The target, a thermonuclease family protein from Thalassotalea, had the sequence: MSFSRRFFALLTWLGLSLFSPFLFGNYGSVTVASIVNVYDGDTFRANIAHWPDVIGNNTPIRINAVDTPEIRGKCAAEKQLAIQARDFTREQLLKAELIELRNIERGKYFRLVADVYLDGQSLAQQLLSHGLARPYDGNKRQSWCTGTS

The starting design, a 63-residue helical minibinder, had the sequence: YYYYYYFFNPDFREFLRRLRGRGARRALLAFLRRLLREADDDDREDVRDAYDRFARYFERLDQ

Structure prediction before any mutation:
Amino acid sequence: MSFSRRFFALLTWLGLSLFSPFLFGNYGSVTVASIVNVYDGDTFRANIAHWPDVIGNNTPIRINAVDTPEIRGKCAAEKQLAIQARDFTREQLLKAELIELRNIERGKYFRLVADVYLDGQSLAQQLLSHGLARPYDGNKRQSWCTGTS
Amino acid sequence: YYYYYYFFNPDFREFLRRLRGRGARRALLAFLRRLLREADDDDREDVRDAYDRFARYFERLDQ
């Protein structure tokens, strides 16, 4: 009877799935109407097209599956790379003609966690390929501050 | 936190419908106040913004 162990663990995360899979619409792909602000490489604020203002206006969005250095990082190397990642994300978002949010989830702190596609290309993948982010799956963040020079 | 997932359902019609009761409104604001105590400096502005937007929204509903 292993069902109860899985069900107990899943109940803490899947209690919100009472609305069944055939009613489960993560709204598919939604479009960003405008960019409000870019805080760092993996987080920005935007206005979501056709959403009510209370949940869609000036909404913080976290790019899924990546971790970028923190602007307030512990060392100069982290802070410098954080600025590069932020500036890269800002430039990519402002250049894009179509910004899509896919697989949208509500994250911690009332932010959206989403796969961000810019003109059909993954922003997370662009950050990774430029060395501005690391893969992130929810485990402990790796330090950006090494003793190597 | 199942309250976290309960209040932030992606189906915004259902989410907003749940906020018709004053008990649910108080619960959401209490949850956001708890998040403010727990948030790192980097996240605190976002949680504060969320608190303010729902407090303003509820004030409009009472008019």

The site had a largely nonpolar part and a charged part. In the starting model, the binder's second helix and the loop before it lay against target Tyr27, Trp51, Pro52, Val54 and Ile55, while its first helix reached target Arg106, Lys108 and Phe110. Its fourth helix touched target Val54, Tyr109 and Phe110 and placed aspartates against target Arg45, Arg72 and Arg111. All structures and binding effects described here were predicted by computation, and none was measured in a laboratory. Each round changed the template, meaning the best design up to that point.

Round 1 combined the binder swaps Phe12Met and Ala39Met. Phe12, in the second helix, had rested against target Tyr27, Trp51, Pro52 and Ile55, with a backbone hydrogen bond to Tyr27, while the loop residue Ala39 had only grazed target Tyr109. The predicted effect was negative, and both swaps were dropped. The variant could not be placed reliably on the target, and neither swap could be singled out as the cause.

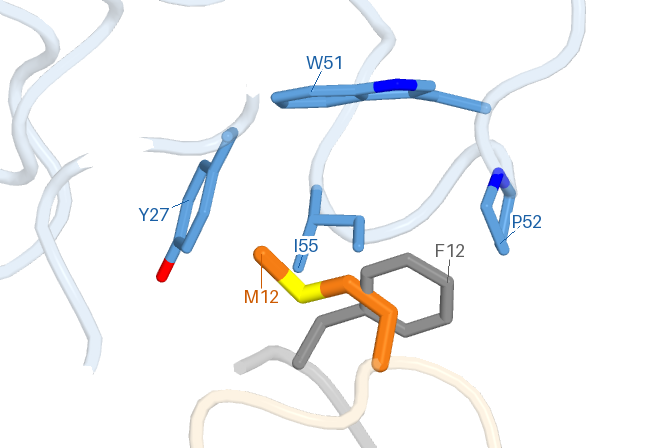
Phe12Met beside target Tyr27, Trp51, Pro52 and Ile55, with the old side chain in gray, the new one in orange and target residues in blue. These views use one predicted model apiece and draw its polar contacts as dashes; the text goes by what most predictions agree on, which may be fewer bonds.

Round 2 made the swap Arg53Lys in the fourth helix. The arginine had touched target Val54 and Phe110 and hydrogen-bonded to the backbone of target Asn57 and Asn58, close to the like charge of target Arg45. The variant scored about level with the template and was set aside. Lysine kept the backbone bonds and the positive charge, which may have been enough despite the lost contact with Val54 and Phe110.

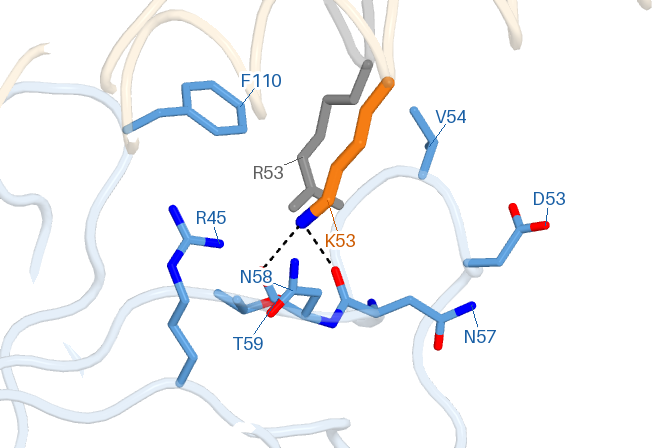
Arg53Lys among target Arg45, Val54, Asn57, Asn58 and Phe110.

Round 3 tested Glu45Asn, at a fourth-helix position with no consistent target contact. Predicted binding was essentially unchanged, and the template stayed. The binder shifted, but asparagine found no steady partner either, suggesting that this side chain contributed little in the starting design.

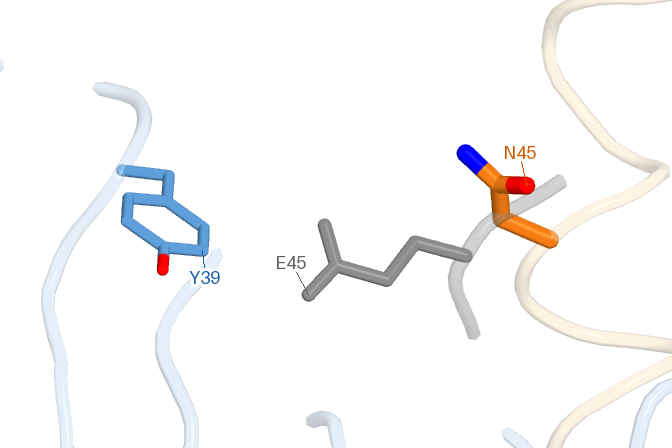
Glu45Asn near target Tyr39.

Round 4 paired Phe8Gln with Glu45Asp. Binder Phe8, in the first helix, had leaned on target Arg106 and Phe110, whereas binder Glu45 had no regular partner. The predicted effect was neutral, and the pair was not kept. With no dependable model of the complex, it was unclear why losing the ring cost so little.

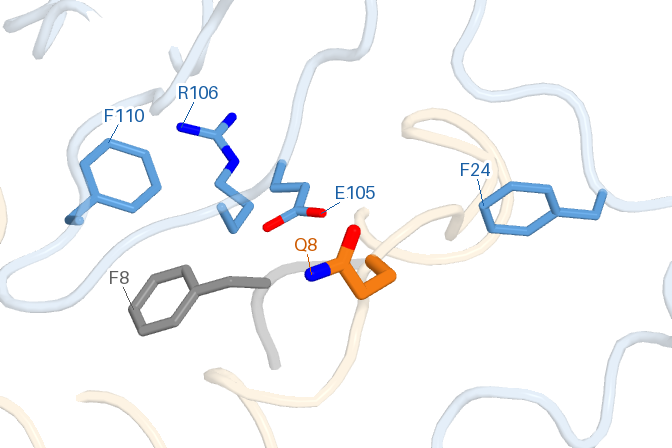
Phe8Gln, laid onto the earlier design's pose, near target Phe24, Glu105, Arg106 and Phe110.

In round 5, Phe12Val replaced the binder ring that had met target Tyr27, Trp51, Pro52 and Ile55. The modelled interaction was about as strong as before, so the template was retained. Valine reached only Pro52 and Ile55, and the binder moved, losing contacts with target Tyr27 while bringing its own Leu28 and Leu32 onto target Phe110. These gains may have offset the losses.

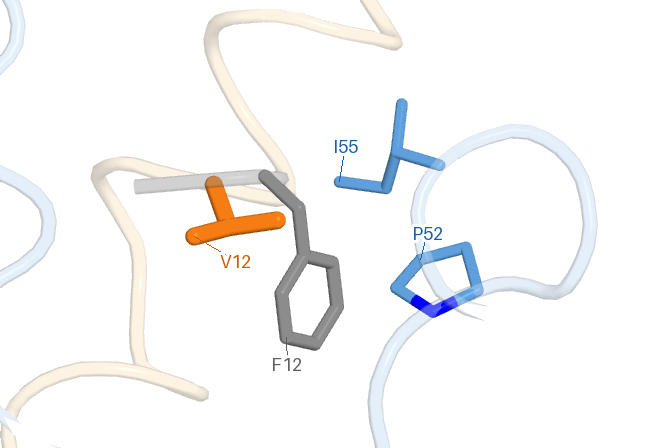
Phe12Val beside target Pro52 and Ile55, with the old binder laid onto the new pose.

Round 6 lengthened a fourth-helix side chain through Asp46Glu. The aspartate had formed salt bridges with target Arg45 and Arg111. The swap was expected to leave affinity much the same and was not adopted. In a shifted pose, glutamate paired with Arg111 alone but also lay against it, so the extra length apparently traded one interaction for another.

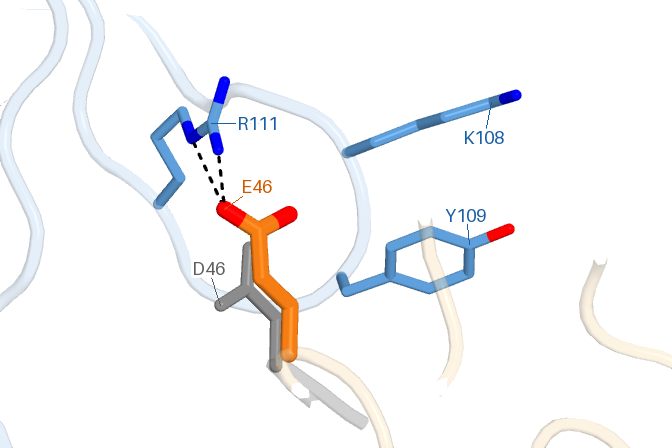
Asp46Glu near target Lys108, Tyr109 and Arg111, with the old binder laid onto the new pose.

Round 7 introduced Tyr5Phe, Asp43Tyr and Val47Ile. Binder Tyr5 had just brushed target Arg106. In the fourth helix, Asp43 and Val47 had both contacted target Tyr109, and Asp43 had formed a salt bridge with target Arg111. The combination was predicted to weaken binding and was discarded. No reliable pose emerged. Losing the charge pair or adding bulk beside Tyr109 were plausible causes, but they could not be separated.

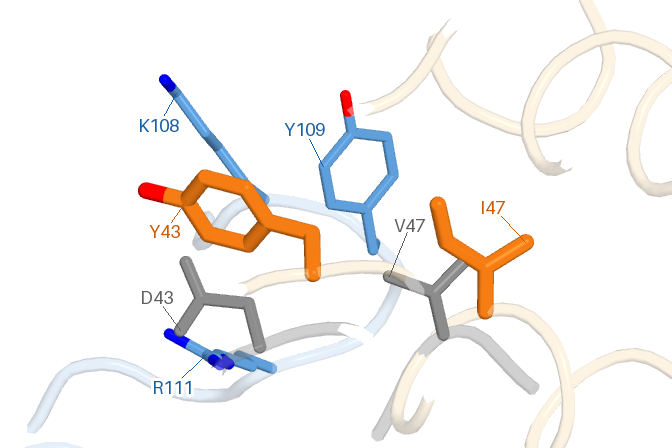
Asp43Tyr and Val47Ile beside target Lys108, Tyr109 and Arg111.

Round 8 tested Tyr2Ile near the start of the first helix, where the tyrosine had made no lasting target contact. The variant scored on a par with the template, which remained in place. Its placement was uncertain, but the result was consistent with a position outside the interface.

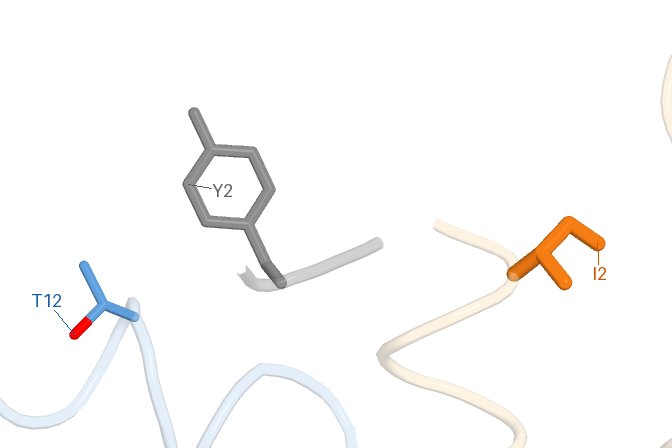
Tyr2Ile, laid onto the earlier design's pose, with target Thr12.

Round 9 made the swap Phe54Val in the binder's fourth helix, where the ring had spanned target Val54 and Phe110. There was no appreciable change in predicted binding, and the swap was left behind. The smaller side chain touched only Phe110. As the pose adjusted, binder Phe8 moved from target Phe110 to target Trp51 and Leu112, and binder Ala50 met target Tyr109, which perhaps compensated.

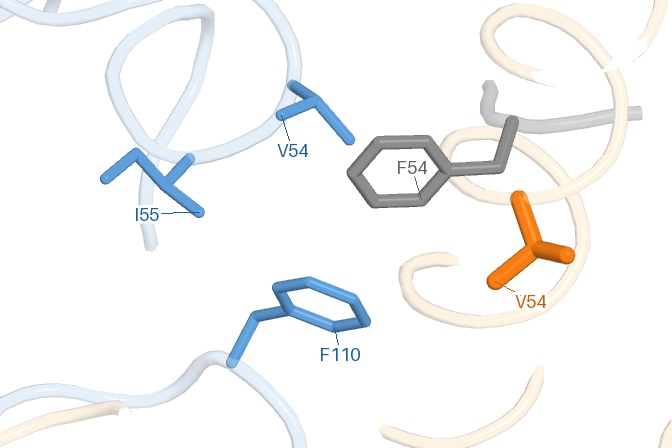
Binder Phe54Val beside target Val54, Ile55 and Phe110.

Round 10 used Phe12Asn to put a small polar group where the ring had contacted target Tyr27, Trp51, Pro52 and Ile55. The predicted effect was again neutral, and the template stood. Asparagine touched only Ile55. Together with the valine result, this suggested that the phenyl ring and its contact with Tyr27 were dispensable.

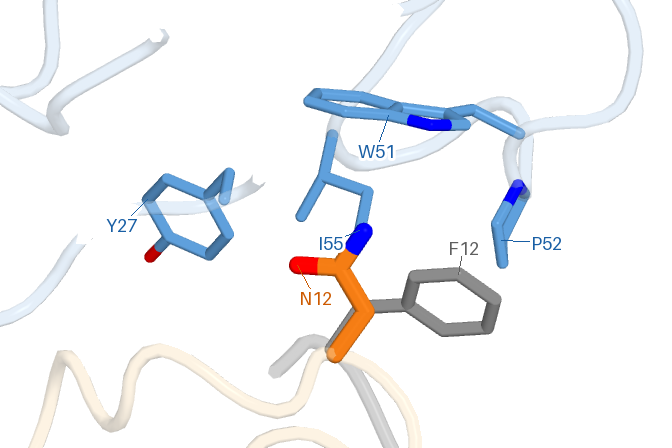
Phe12Asn beside target Tyr27, Trp51, Pro52 and Ile55.

Round 11 combined Tyr2Thr, Pro10Gly and Phe12His. Binder Tyr2 had lacked a steady partner. The loop residue Pro10 and Phe12 had each touched target Tyr27 and made a backbone hydrogen bond to it, with Phe12 also covering target Trp51, Pro52 and Ile55. The modelled interaction got stronger, and this variant became the template.

Histidine kept the contacts with Trp51, Pro52 and Ile55 and added a hydrogen bond to target Arg106. Binder Gly10 scarcely reached Tyr27, and Thr2 stayed unengaged. The pose shifted, bringing binder Phe7 onto target Arg106 and Phe110 as binder Phe8 left Phe110. A ring able both to pack and to hydrogen-bond plausibly suited this spot, although a more flexible loop or the swap at position 2 could also have contributed.

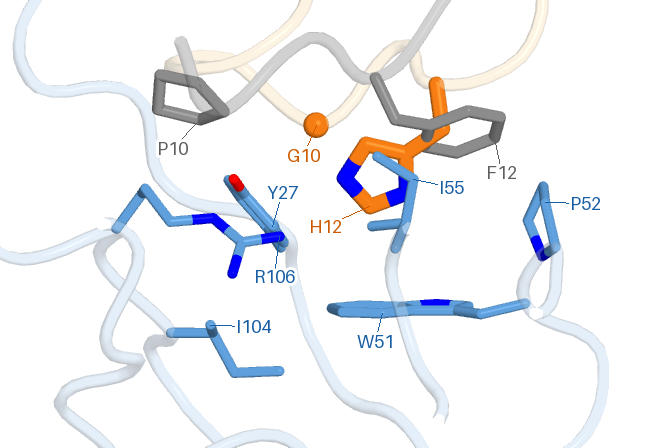
Phe12His and Pro10Gly near target Tyr27, Trp51, Pro52, Ile55 and Arg106.

Round 12 applied Leu35Trp and Phe54Tyr. In the new template, third-helix Leu35 had no persistent target contact, and binder Phe54 still lay on target Val54 and Phe110. The variant scored far below the template and was rejected. It gave no trustworthy pose, so contacts could not explain the drop.

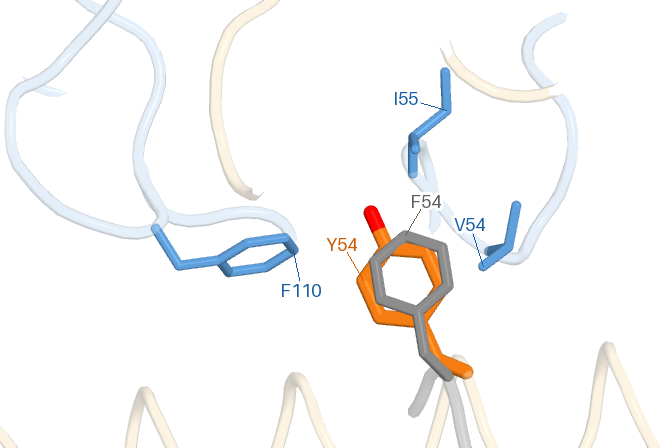
Binder Phe54Tyr beside target Val54, Ile55 and Phe110.

Round 13 paired Phe54Tyr with Val47Ala. Binder Val47 had touched target Tyr109, and binder Phe54 had touched target Val54 and Phe110. The pair was expected to enhance affinity, and both swaps were carried forward. Each new residue kept its predecessor's partners. Elsewhere, binder Leu28, Glu45 and Asp49 gained packing against target Phe110, Tyr39 and Arg45, respectively, while binder Ala50 left Phe110. The smaller alanine may have let the fourth helix settle better, though neither swap was tested alone. Since Tyr54 was tolerated here, the bulky Trp35 became the likelier cause of the drop in round 12.

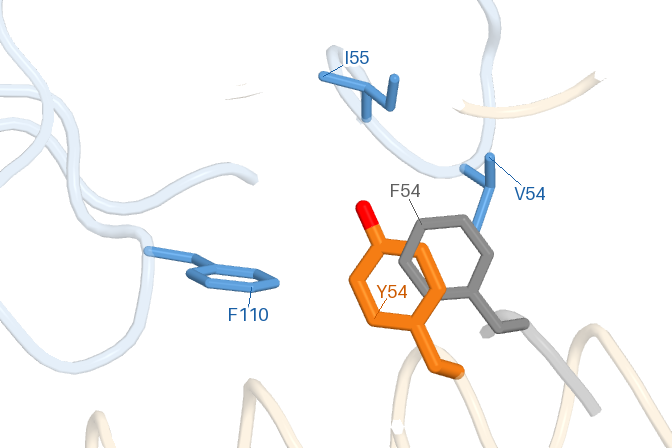
Binder Phe54Tyr with target Val54, Ile55 and Phe110.

Round 14 added a hydroxyl through Phe7Tyr, on the first-helix ring that rested against target Arg106 and Phe110. This single swap was predicted to strengthen binding greatly, and it entered the template. Tyrosine kept both partners and gained a backbone hydrogen bond with Arg106. Binder His12 now also packed against Arg106, and binder Asp46 against target Tyr109. The new bond probably anchored a ring that already fitted, tightening the surrounding interface.

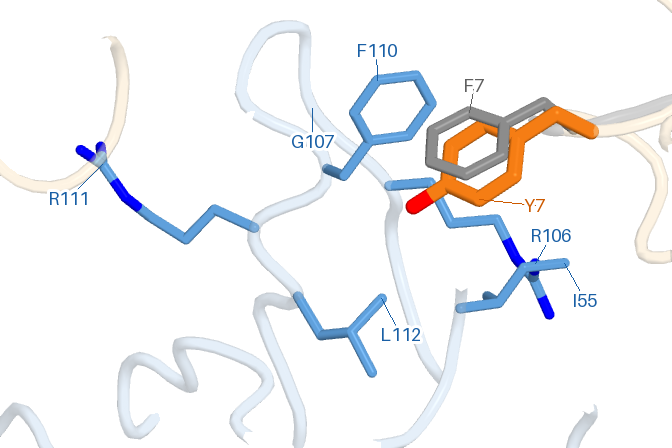
Phe7Tyr among target Ile55, Arg106, Gly107, Phe110, Arg111 and Leu112.

Round 15 brought together Leu16Phe, Asp43Pro and Glu45Arg. Binder Leu16 had sat on target Pro52, Val54 and Ile55. Binder Asp43 had touched target Tyr109 and paired with target Arg111, and binder Glu45 had by now formed a hydrogen bond to target Tyr39. The predicted effect was strongly negative, and the template was kept. No pose could be assigned with confidence. The larger ring might have crowded its patch, proline removed a salt bridge and might have disturbed the helix, and arginine reversed a charge near an arginine-rich surface.

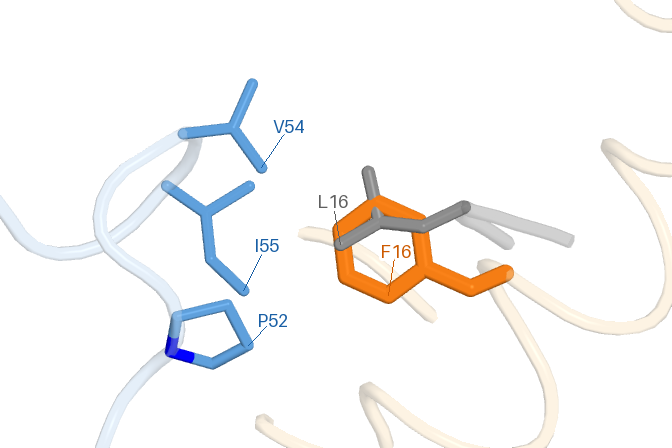
Leu16Phe beside target Pro52, Val54 and Ile55.

Round 16 removed a hydroxyl through Tyr4Phe, at a first-helix position that had come to lie on target Phe110. The variant scored above the template and replaced it. Phenylalanine kept the same contact, while binder Leu35 lost one with target Lys108. The contacts did not account for the gain, although a less polar ring may have been a better neighbor for Phe110.

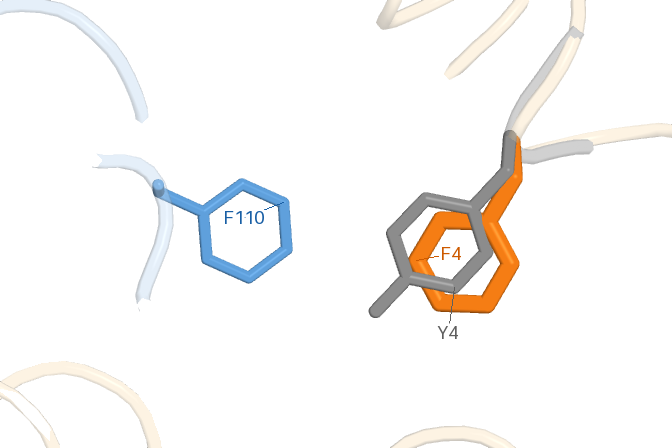
Tyr4Phe beside target Phe110.

Round 17 tested Ala47Leu, enlarging the fourth-helix side chain that met target Tyr109. The modelled interaction got much weaker, and alanine was retained. Leucine still touched Tyr109, but binder Tyr7 lost its backbone hydrogen bond with target Arg106, binder His12 its packing against Arg106, and binder Phe15 its contact with target Phe110. The added bulk probably propped the helix outward and loosened other parts of the interface. This fitted the earlier results with isoleucine and alanine, although both had come with other swaps.

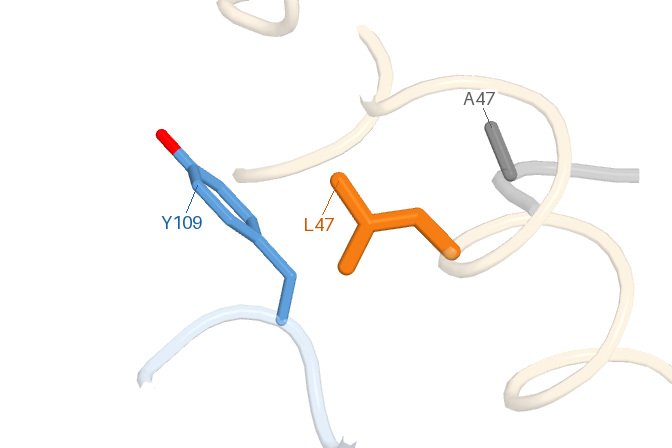
Ala47Leu beside target Tyr109.

The best design overall was the template from round 16, with the sequence: YTYFYYYFNGDHREFLRRLRGRGARRALLAFLRRLLREADDDDREDARDAYDRYARYFERLDQ

It carried Tyr2Thr, Tyr4Phe, Phe7Tyr, Pro10Gly, Phe12His, Val47Ala and Phe54Tyr. It scored far above the starting design, and its interface was predicted with confidence.

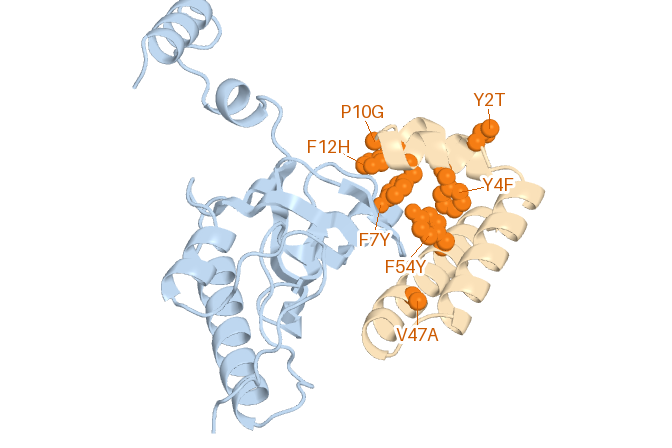
The whole final complex, with the target in pale blue, the binder in pale orange and the side chains that differ from the start as orange spheres.

Taken together, the predictions favored a binder that gathered rings around target Arg106 and Phe110 and offered hydrogen bonds to Arg106. Tyrosine at binder position 7 and phenylalanine at position 4 had the clearest support, each from a single swap. Histidine at position 12 linked Arg106 to target Trp51, Pro52 and Ile55, although its own share of the gain was not isolated. Binder Phe15, Leu16, Tyr54 and Tyr57 covered the nonpolar patch around target Val54 and Ile55, and either arginine or lysine at binder position 53 could bond to the backbone of target Asn57 and Asn58.

On the charged side, the favored design kept aspartates at binder positions 42, 43, 46 and 49 opposite target Arg72, Arg111 and Arg45, a glutamate at position 45 beside target Tyr39, and a small alanine at position 47 against target Tyr109. The predictions most directly disfavored a large side chain at position 47. With less certainty, because the swaps came in groups, they also argued against tryptophan at position 35, phenylalanine at position 16, a positive charge at position 45 and the loss of the acid at position 43.